# Binder variants against FabZ

The target is FabZ from Thiobacillus denitrificans, the 3-hydroxyacyl-[acyl-carrier-protein] dehydratase of bacterial fatty acid synthesis. The site lies mostly on β-strands and combines a nonpolar patch with several charged side chains.

Target sequence: MDIEQVMQYLPHRYPFLLVDKVTELELGKRITAVKNVTINEPFFNGHFPGAPVMPGVLILEAMAQAAGILSFKTKNYSPEQIGIIYFAGIDGARFKKPVKPGDQLVLKAEIVREVRGIWKYTGRAEVDGALVAEAELMATLRDKP

The binder is a 91-residue minibinder that meets the site through its first helix and first strand.

Starting sequence: SNLERAEKEEFDAFFDILAELQPKADKAGVIENIQMLKDKDGRAVFLVEAQYGGRRVVYLLTLDRFKEMKEKVMAAKSPDEVWGVFEEFAQ

Backbone model:
């Protein structure tokens, strides 16, 4: 999935769209997506002057966006049927290494459970094959009103 | 650790509660958005937003209060009763 296809499956736009492409997708199971982290990211203006480091909460948000694509695709939603995904919670968040300008953030999510529109995932983020963040994620999917 | 185990138990309890609650609220026409947050001690706190017929509430609950709210929502017999529960817990 390229950026134009990603934009069909996520409502997020600049500066909150944190998925550039999808490189692997197994319906009902797992996704691998990519965020290229550049010096031009707006959050580096404040985090931190002279020492740019991607905020951990935005790494988690990027993982959640990748998980959202997996769920919309698994439900076989057309772009016209894309509803609202709502981030409900995080558990066990761990940040192993800083993410800096020039890093390619590889976002992985796996479905653990789905019950009645409530989704739970394991999420991982990697740079150069090394784990930089992990968490369990919970989201709700709602039909388009 | 014991803290990590307690946090996982709260997260798993949240999943189960929400999986029951959301379909009931949706069927009643109550639009709710509930997030698990953590207080300074690492304990779960639940931010509840709910809307019904142009009315809106926003409040925080402990896990015990959230469980109580869920039981009352599941016992409600009409859409107005479902909303009444969300409104009750906002006080």
């Amino acid at each position: 999935m390229d950026i134009e296809q990603v934009m069909q499956y996520l409502p997020h736009r600049y500066p909150f769209l944190l998925v550039d492409k999808v490189t692997e997708l197994e319906l009902g199971k797992r996704i691998t997506a990519v965020k290229n982290v550049t010096i031009n990211e707006p959050f580096f203006n404040g985090h931190f002057p002279g020492a740019p480091v991607m905020p951990g909460v935005l790494i988690l948000e990027a993982m959640a966006q990748a998980a959202g694509i997996l769920s919309f695709k698994t439900k076989n939603y057309s772009p016209e049927q894309i509803g609202i995904i709502y981030f409900a919670g995080i558990d066990g968040a761990r940040f192993k290494k800083p993410v800096k300008p020039g890093d390619q953030l590889v976002l992985k999510a796996e479905i653990v459970r789905e019950v009645r529109g409530i989704w739970k995932y394991t999420g991982r983020a990697e740079v150069d094959g090394a784990l930089v963040a992990e968490a369990e994620l919970m989201a709700t999917l709602r039909d388009k009103p | 650790s014991n803290l990590e185990r307690a946090e996982k138990e709260e997260f798993d309890a949240f999943f189960d509660i929400l999986a029951e609650l959301q379909p009931k609220a949706d069927k009643a026409g109550v639009i709710e958005n509930i997030q698990m947050l953590k207080d300074k001690d690492g304990r779960a706190v639940f931010l509840v937003e709910a809307q019904y017929g142009g009315r809106r509430v926003v409040y925080l609950l402990t896990l015990d209060r959230f469980k109580e709210m869920k039981e009352k929502v599941m016992a409600a017999k009409s859409p107005d009763e479902v909303w009444g529960v969300f409104e009750e817990f906002a006080q």

All structures here are predicted, and the binding outcomes are computed from them rather than measured. Each step makes replacements in the current lead, the best design so far, beginning with the starting sequence.

## Step 1: F11M, F14N

For F11M with F14N, predicted binding to the target is far lower. In the lead's first helix, Phe11 rests against the target's Gly89 to Asp91, Lys120 and Glu136 to Met138, while Phe14 covers target Ala88 and Met138. The variant has no reliable placement. Trading both rings for a flexible chain and a small amide probably leaves this surface poorly covered.

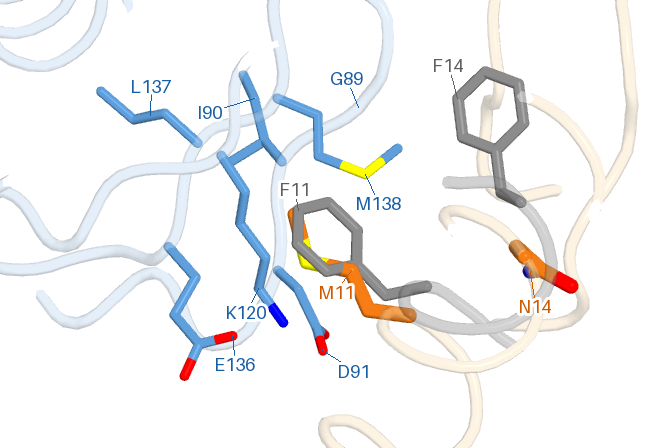
F11M and F14N (old side chains gray, new ones orange), with target residues including Gly89, Ile90 and Met138 in blue. Throughout, dashed lines are the polar contacts of just the one model drawn; a bond that most other predictions lack is treated as absent in the text.

## Step 2: K8H, F11D, D26Q

One would expect the K8H, F11D, D26Q variant to bind much more weakly than the current lead. Binder Lys8 and Asp26 form salt bridges with target Glu136 and Arg142, which their replacements are ill suited to keep. The new pose is uncertain, but Asp11 would also put a negative charge where a ring sat, near target Asp91 and Glu136.

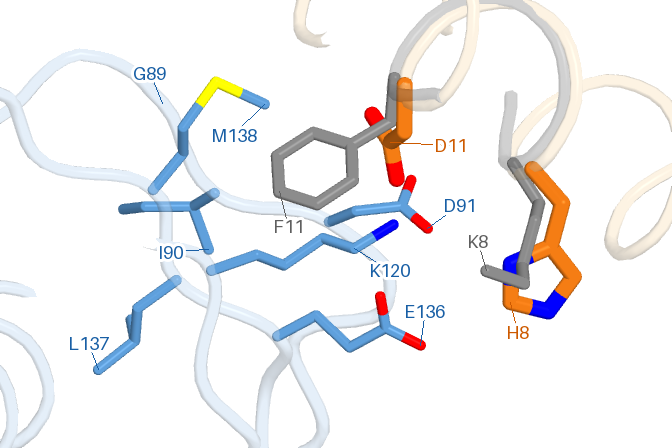
F11D and K8H overlaid on the lead's pose, near target Asp91, Lys120 and Glu136.

## Step 3: E4D, F15V, I34M

With E4D, F15V and I34M, modelled binding weakens sharply. In the lead, Phe15 lies against target Arg113, Val115, Ile118, Trp119, Lys120 and Met138. Binder Glu4 pairs with target Arg94, and Ile34 only grazes the site. No dependable complex emerges, perhaps because valine fills too little of the ring's space, though the other replacements may contribute.

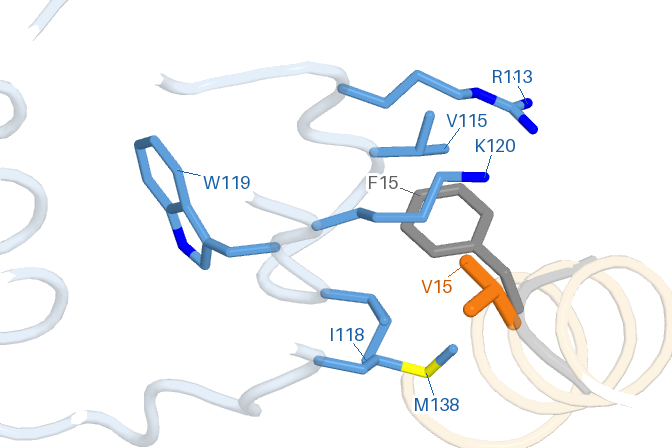
F15V overlaid on the lead's pose, among target Val115, Ile118, Trp119 and Met138.

## Step 4: E7P, F15Y, N33Q

E7P, F15Y and N33Q are predicted to make a far looser binder. The lead's Glu7 sits near target Asp91 and its Asn33 touches target Tyr86; the variant's contacts cannot be assigned. Proline may disrupt the first helix, and tyrosine adds a hydroxyl to the largely nonpolar seat of binder Phe15. Either could explain the drop.

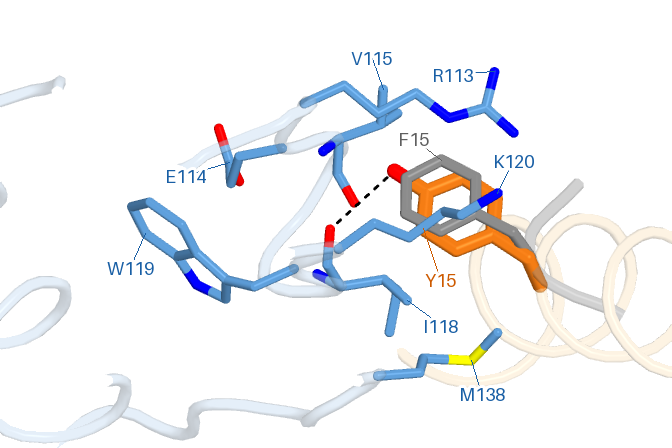
F15Y beside target Arg113, Val115, Ile118 and Lys120.

## Step 5: K8N, F11W, F15Q

For K8N, F11W and F15Q, computed binding is much lower, and the binder's position is unresolved. Asn8 lacks the charge that pairs with target Glu136. Tryptophan may be too bulky for the surface around target Gly89, and glutamine is probably a poor substitute for a ring against target Ile118 and Met138.

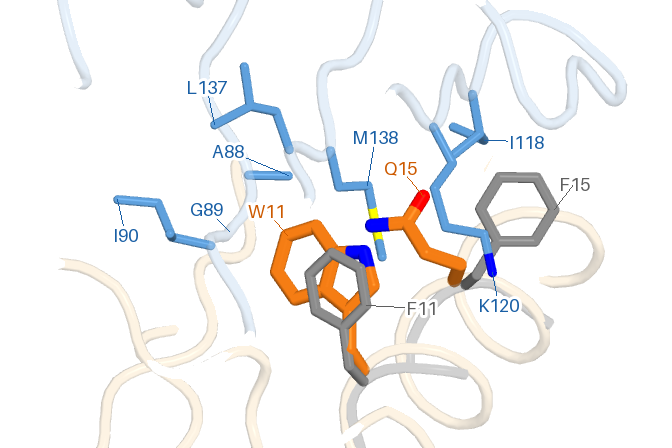
F11W and F15Q overlaid on the lead's pose, with target Gly89, Ile118 and Met138.

## Step 6: D26E, I34P

The D26E, I34P variant is expected to bind more weakly than the current lead. Glutamate keeps the charge that binder Asp26 offers target Arg142, with a longer reach. Binder Ile34 only brushes target Tyr86 and Ala88, but proline removes a backbone NH and tends to distort strands. That is a plausible cause, although there is no trustworthy pose to check it against.

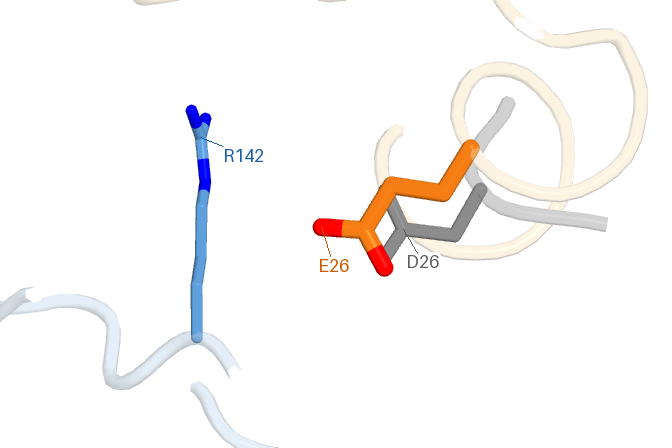
D26E with target Arg142.

## Step 7: F15W, P23Q, I31D

With F15W, P23Q and I31D, predicted binding falls steeply. In the lead, Pro23 leans on target Arg116 and Ile31 hardly reaches target Arg142. The variant cannot be placed with confidence. Tryptophan may overfill the space that binder Phe15 occupies, but the three effects are not separable here.

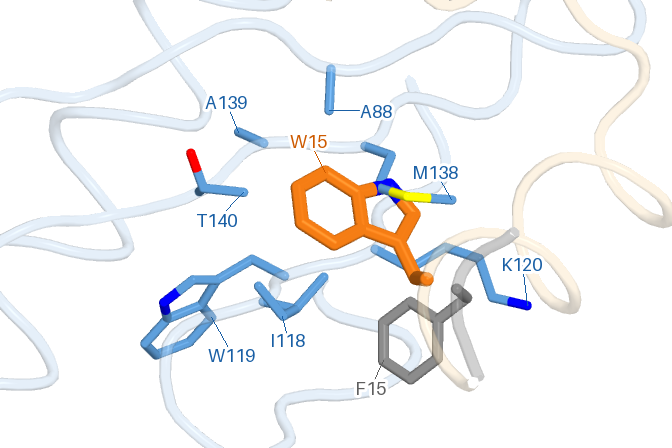
F15W overlaid on the lead's pose, near target Ile118, Trp119, Met138 and Thr140.

## Step 8: F15W, L18V

F15W and L18V likely make the binder much looser, according to the prediction. Binder Leu18, a helical turn from Phe15, contacts target Ile118 and Thr140. The new contacts are unknown, but enlarging one side chain while shortening its neighbour could spoil their shared fit around target Ile118. Valine is also less favorable in a helix.

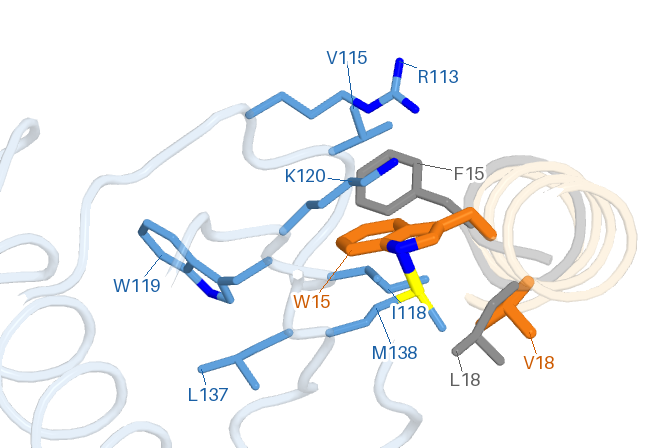
F15W and L18V with target Val115, Ile118, Lys120 and Met138.

## Step 9: Q22L, M36W

For Q22L with M36W, predicted binding is about steady, so the lead is kept. Binder Leu22 touches target Ile118 and Thr140 as glutamine does, but gives up the hydrogen bond to Arg142. Binder Trp36 retains the backbone hydrogen bond with target Ala88, an interaction that needs no particular side chain. The salt bridge from binder Lys8 to target Glu136 also disappears, with no clear net cost.

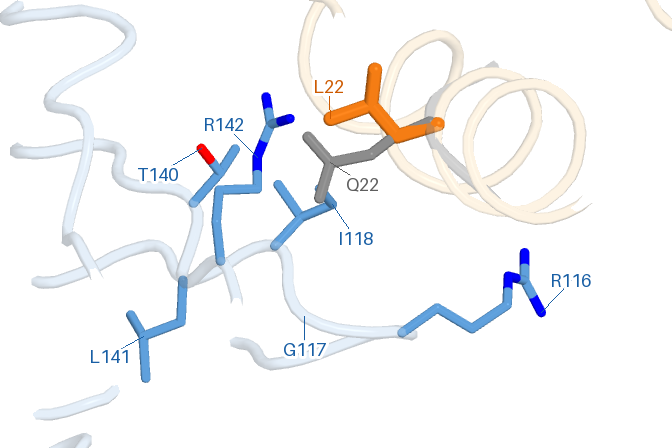
Q22L beside target Ile118, Thr140 and Arg142.

## Step 10: K8M, A19L, E32S

One would expect the K8M, A19L, E32S variant to bind far more weakly than the current lead. It removes the charges that pair with target Glu136 and Arg142. It also puts leucine where the small binder Ala19 fits against target Val115 and hydrogen bonds through its backbone to Arg116. Crowding and lost charge pairing are both possible, and the pose is too uncertain to distinguish them.

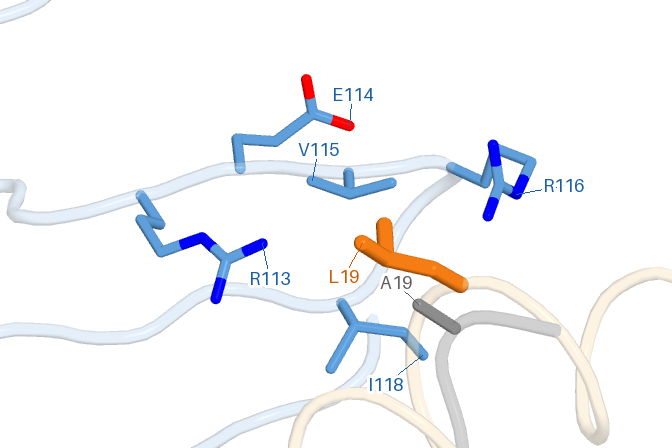
A19L overlaid on the lead's pose, near target Val115, Arg116 and Ile118.

## Step 11: E7H, A19V, N33V

With E7H, A19V and N33V, modelled binding improves greatly, and all three are carried into a new lead. Binder His7 touches and hydrogen bonds to target Asp91, where glutamate brought a like charge. Val19 loses the backbone bond to target Arg116 but reaches Ile118 as well as Val115, and Val33 stays against target Tyr86. Elsewhere, binder Lys8 gains contact with target Asp91, and Gln22 leaves target Thr140. Relief of repulsion and fuller nonpolar packing may both contribute.

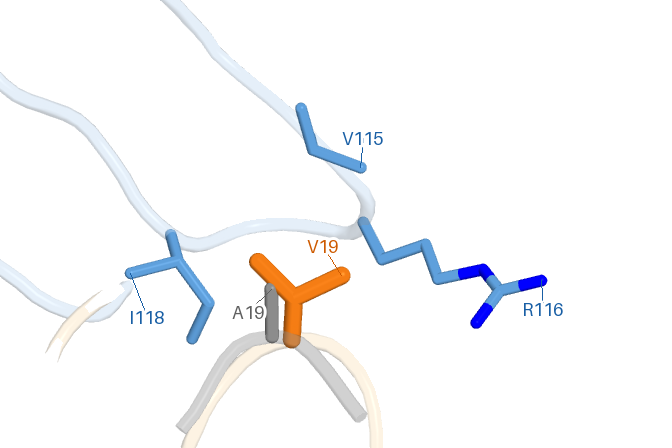
A19V with target Val115, Arg116 and Ile118.

## Step 12: F14Y, F15H, I34F

F14Y, F15H and I34F are predicted to make the binder far looser than the current lead. More polar rings replace the phenylalanines that meet at target Met138, and a larger side chain replaces Ile34, which skims target Ala88. No convincing pose results. Burying polar groups on this patch may be costly, as may the added bulk.

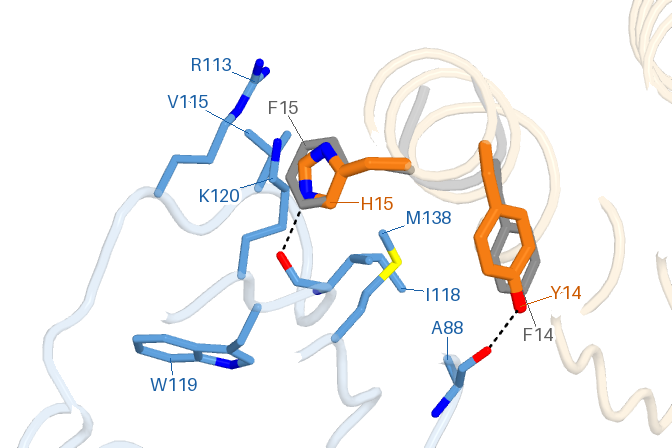
F15H and F14Y near target Ala88, Ile118 and Met138.

## Step 13: E4D, K8N, I34L

For E4D, K8N and I34L, computed binding is far lower, with no well-defined complex. The shorter Asp4 may struggle to reach target Arg94, and Asn8 cannot replace lysine's salt bridge to target Glu136. Yet that bridge vanishes in step 9 with little effect, and binder Ile34 makes only glancing contact, so the contacts do not fully explain a drop this large.

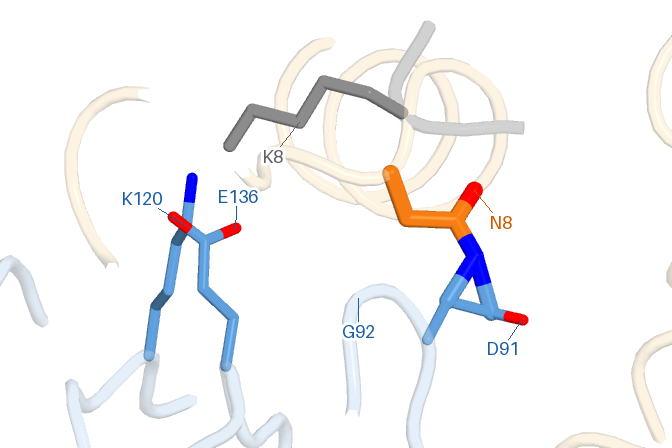
K8N with target Asp91, Lys120 and Glu136.

## Step 14: F14L, E32A, V33N

The F14L, E32A, V33N variant is expected to bind about as tightly as the current lead, which stays in place. Leu14 covers target Ala88 and Met138 as phenylalanine does, suggesting that a ring is optional there. Ala32 loses the salt bridge to target Arg142 but keeps the backbone hydrogen bond. Asn33 remains on target Tyr86 and adds a hydrogen bond to Arg142, perhaps compensating. Binder His7 and Lys8 lose contact with target Asp91.

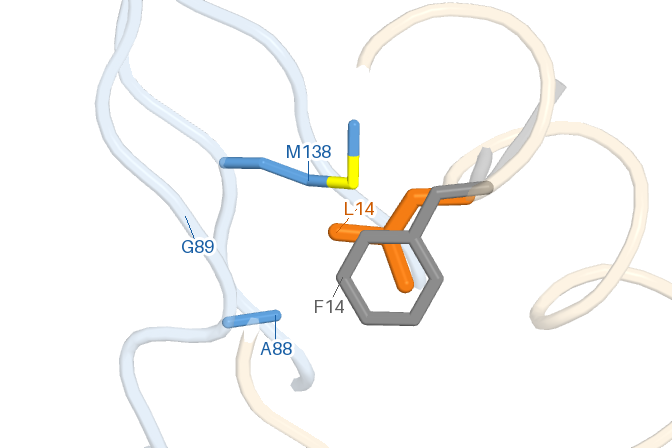
F14L with target Ala88, Gly89 and Met138.

## Step 15: Q22Y, D26E, E32V

With Q22Y, D26E and E32V, predicted binding holds roughly steady, and the lead is unchanged. Tyr22 lies on target Ile118 and Thr140, whereas glutamine meets Ile118 and Arg142. Binder Glu26 makes no lasting contact, and Val32 keeps only the backbone bond to target Arg142. Both salt bridges to that arginine are therefore lost: either they add little or the tyrosine's packing offsets them.

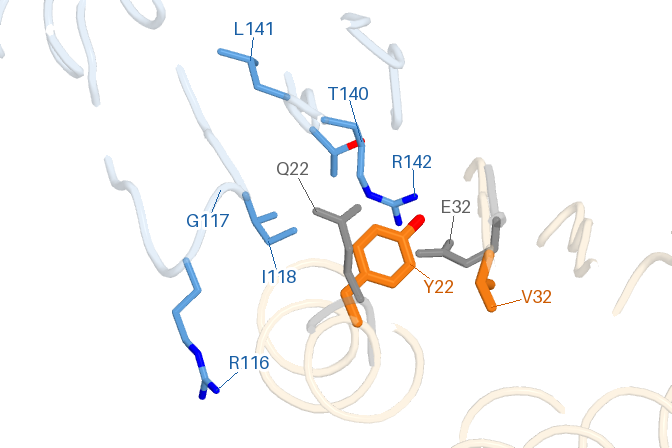
Q22Y and E32V near target Ile118, Thr140 and Arg142.

## Step 16: L47N, F66L

L47N and F66L are predicted to make a tighter binder, and both are carried forward. Position 47 lies in the binder's second strand and position 66 in its second helix. Neither makes sustained contact with the target before or after, so the contacts do not explain the gain. An indirect effect through the binder's fold is possible.

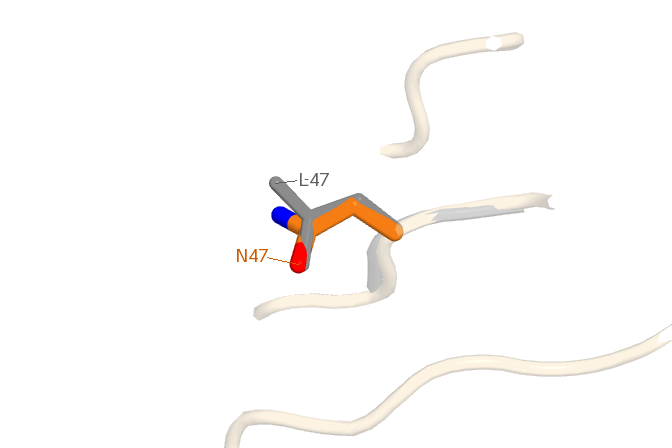
L47N, with no target residue close enough to draw.

## Step 17: H7S, I31D, E32A

For H7S, I31D and E32A, predicted binding is higher, and the variant becomes the lead. Ser7 keeps the hydrogen bond to target Asp91 without histidine's packing. Asp31 forms a salt bridge with target Arg142 from a position that had no stable contact, while Ala32 gives up its bridge and retains the backbone bond. The charge pairing thus moves one residue along the strand.

Binder Gln22 and the Ile34 backbone gain hydrogen bonds to target Tyr86, and binder Asp26 now also packs against target Arg142. These gains may outweigh the lost contacts of binder Lys8, Phe11 and Asp16 with target Asp91, Lys120 and Arg113, respectively. I31D also appears in step 7, which suggests that the drop there stems from its companion replacements or the different background.

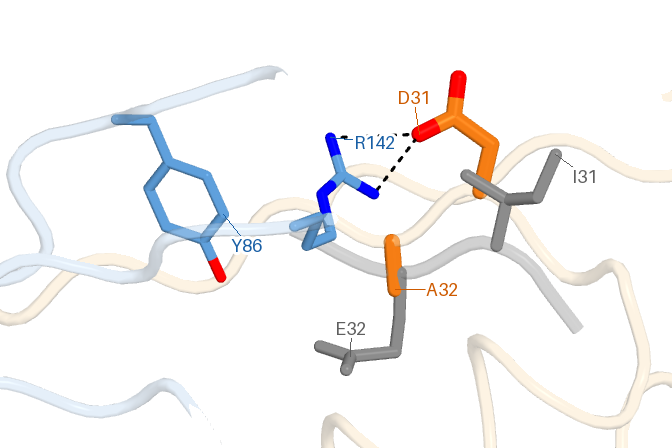
E32A and I31D with target Tyr86 and Arg142.

## The best design

The design from step 17 ranks best, with predicted binding far above that of the start. It differs from the starting sequence by E7S, A19V, I31D, E32A, N33V, L47N and F66L, and its interface is modelled with confidence.

Final sequence: SNLERASKEEFDAFFDILVELQPKADKAGVDAVIQMLKDKDGRAVFNVEAQYGGRRVVYLLTLDRLKEMKEKVMAAKSPDEVWGVFEEFAQ

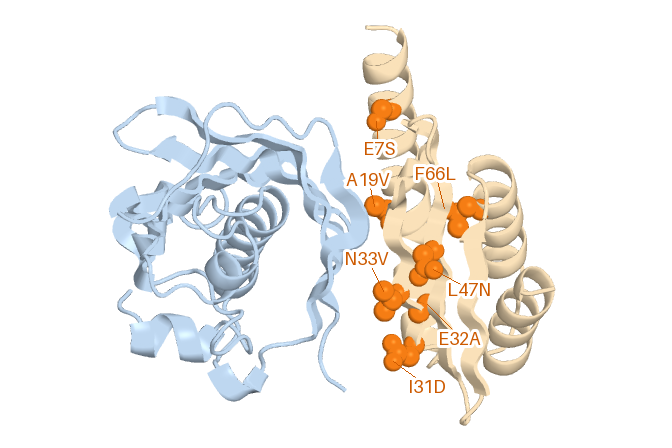
The whole final complex, with the target pale blue, the binder pale orange and side chains that differ from the start as orange spheres.

## What FabZ wants from a binder

The predictions favor a nonpolar helix face built on binder Phe11 and Phe15, covering the target strands around Gly89, Ile118 and Met138. Every variant that replaces either ring fares far worse, even with another aromatic, although none changes one alone. Nearby, binder position 14 accepts phenylalanine or leucine, Leu18 and Val19 extend the packing over target Ile118, and position 22 tolerates glutamine, leucine or tyrosine.

Around this core, the favored designs offer target Asp91 a neutral hydrogen-bonding partner at position 7. They retain binder Glu4, Lys8, Asp12 and Lys38 opposite target Arg94, Glu136, Lys120 and Asp91. The best also pairs binder Asp26 and Asp31 with target Arg142, though salt bridges there appear negotiable. On the binder's first strand, valine or asparagine at 33 suits target Tyr86, while positions 32 and 36 bond through the backbone and accept varied side chains.

The predictions argue against resizing the central phenylalanines or making them polar. More tentatively, they disfavor proline at binder positions 7 and 34, replacing Lys8, and placing an acidic side chain beside target Asp91.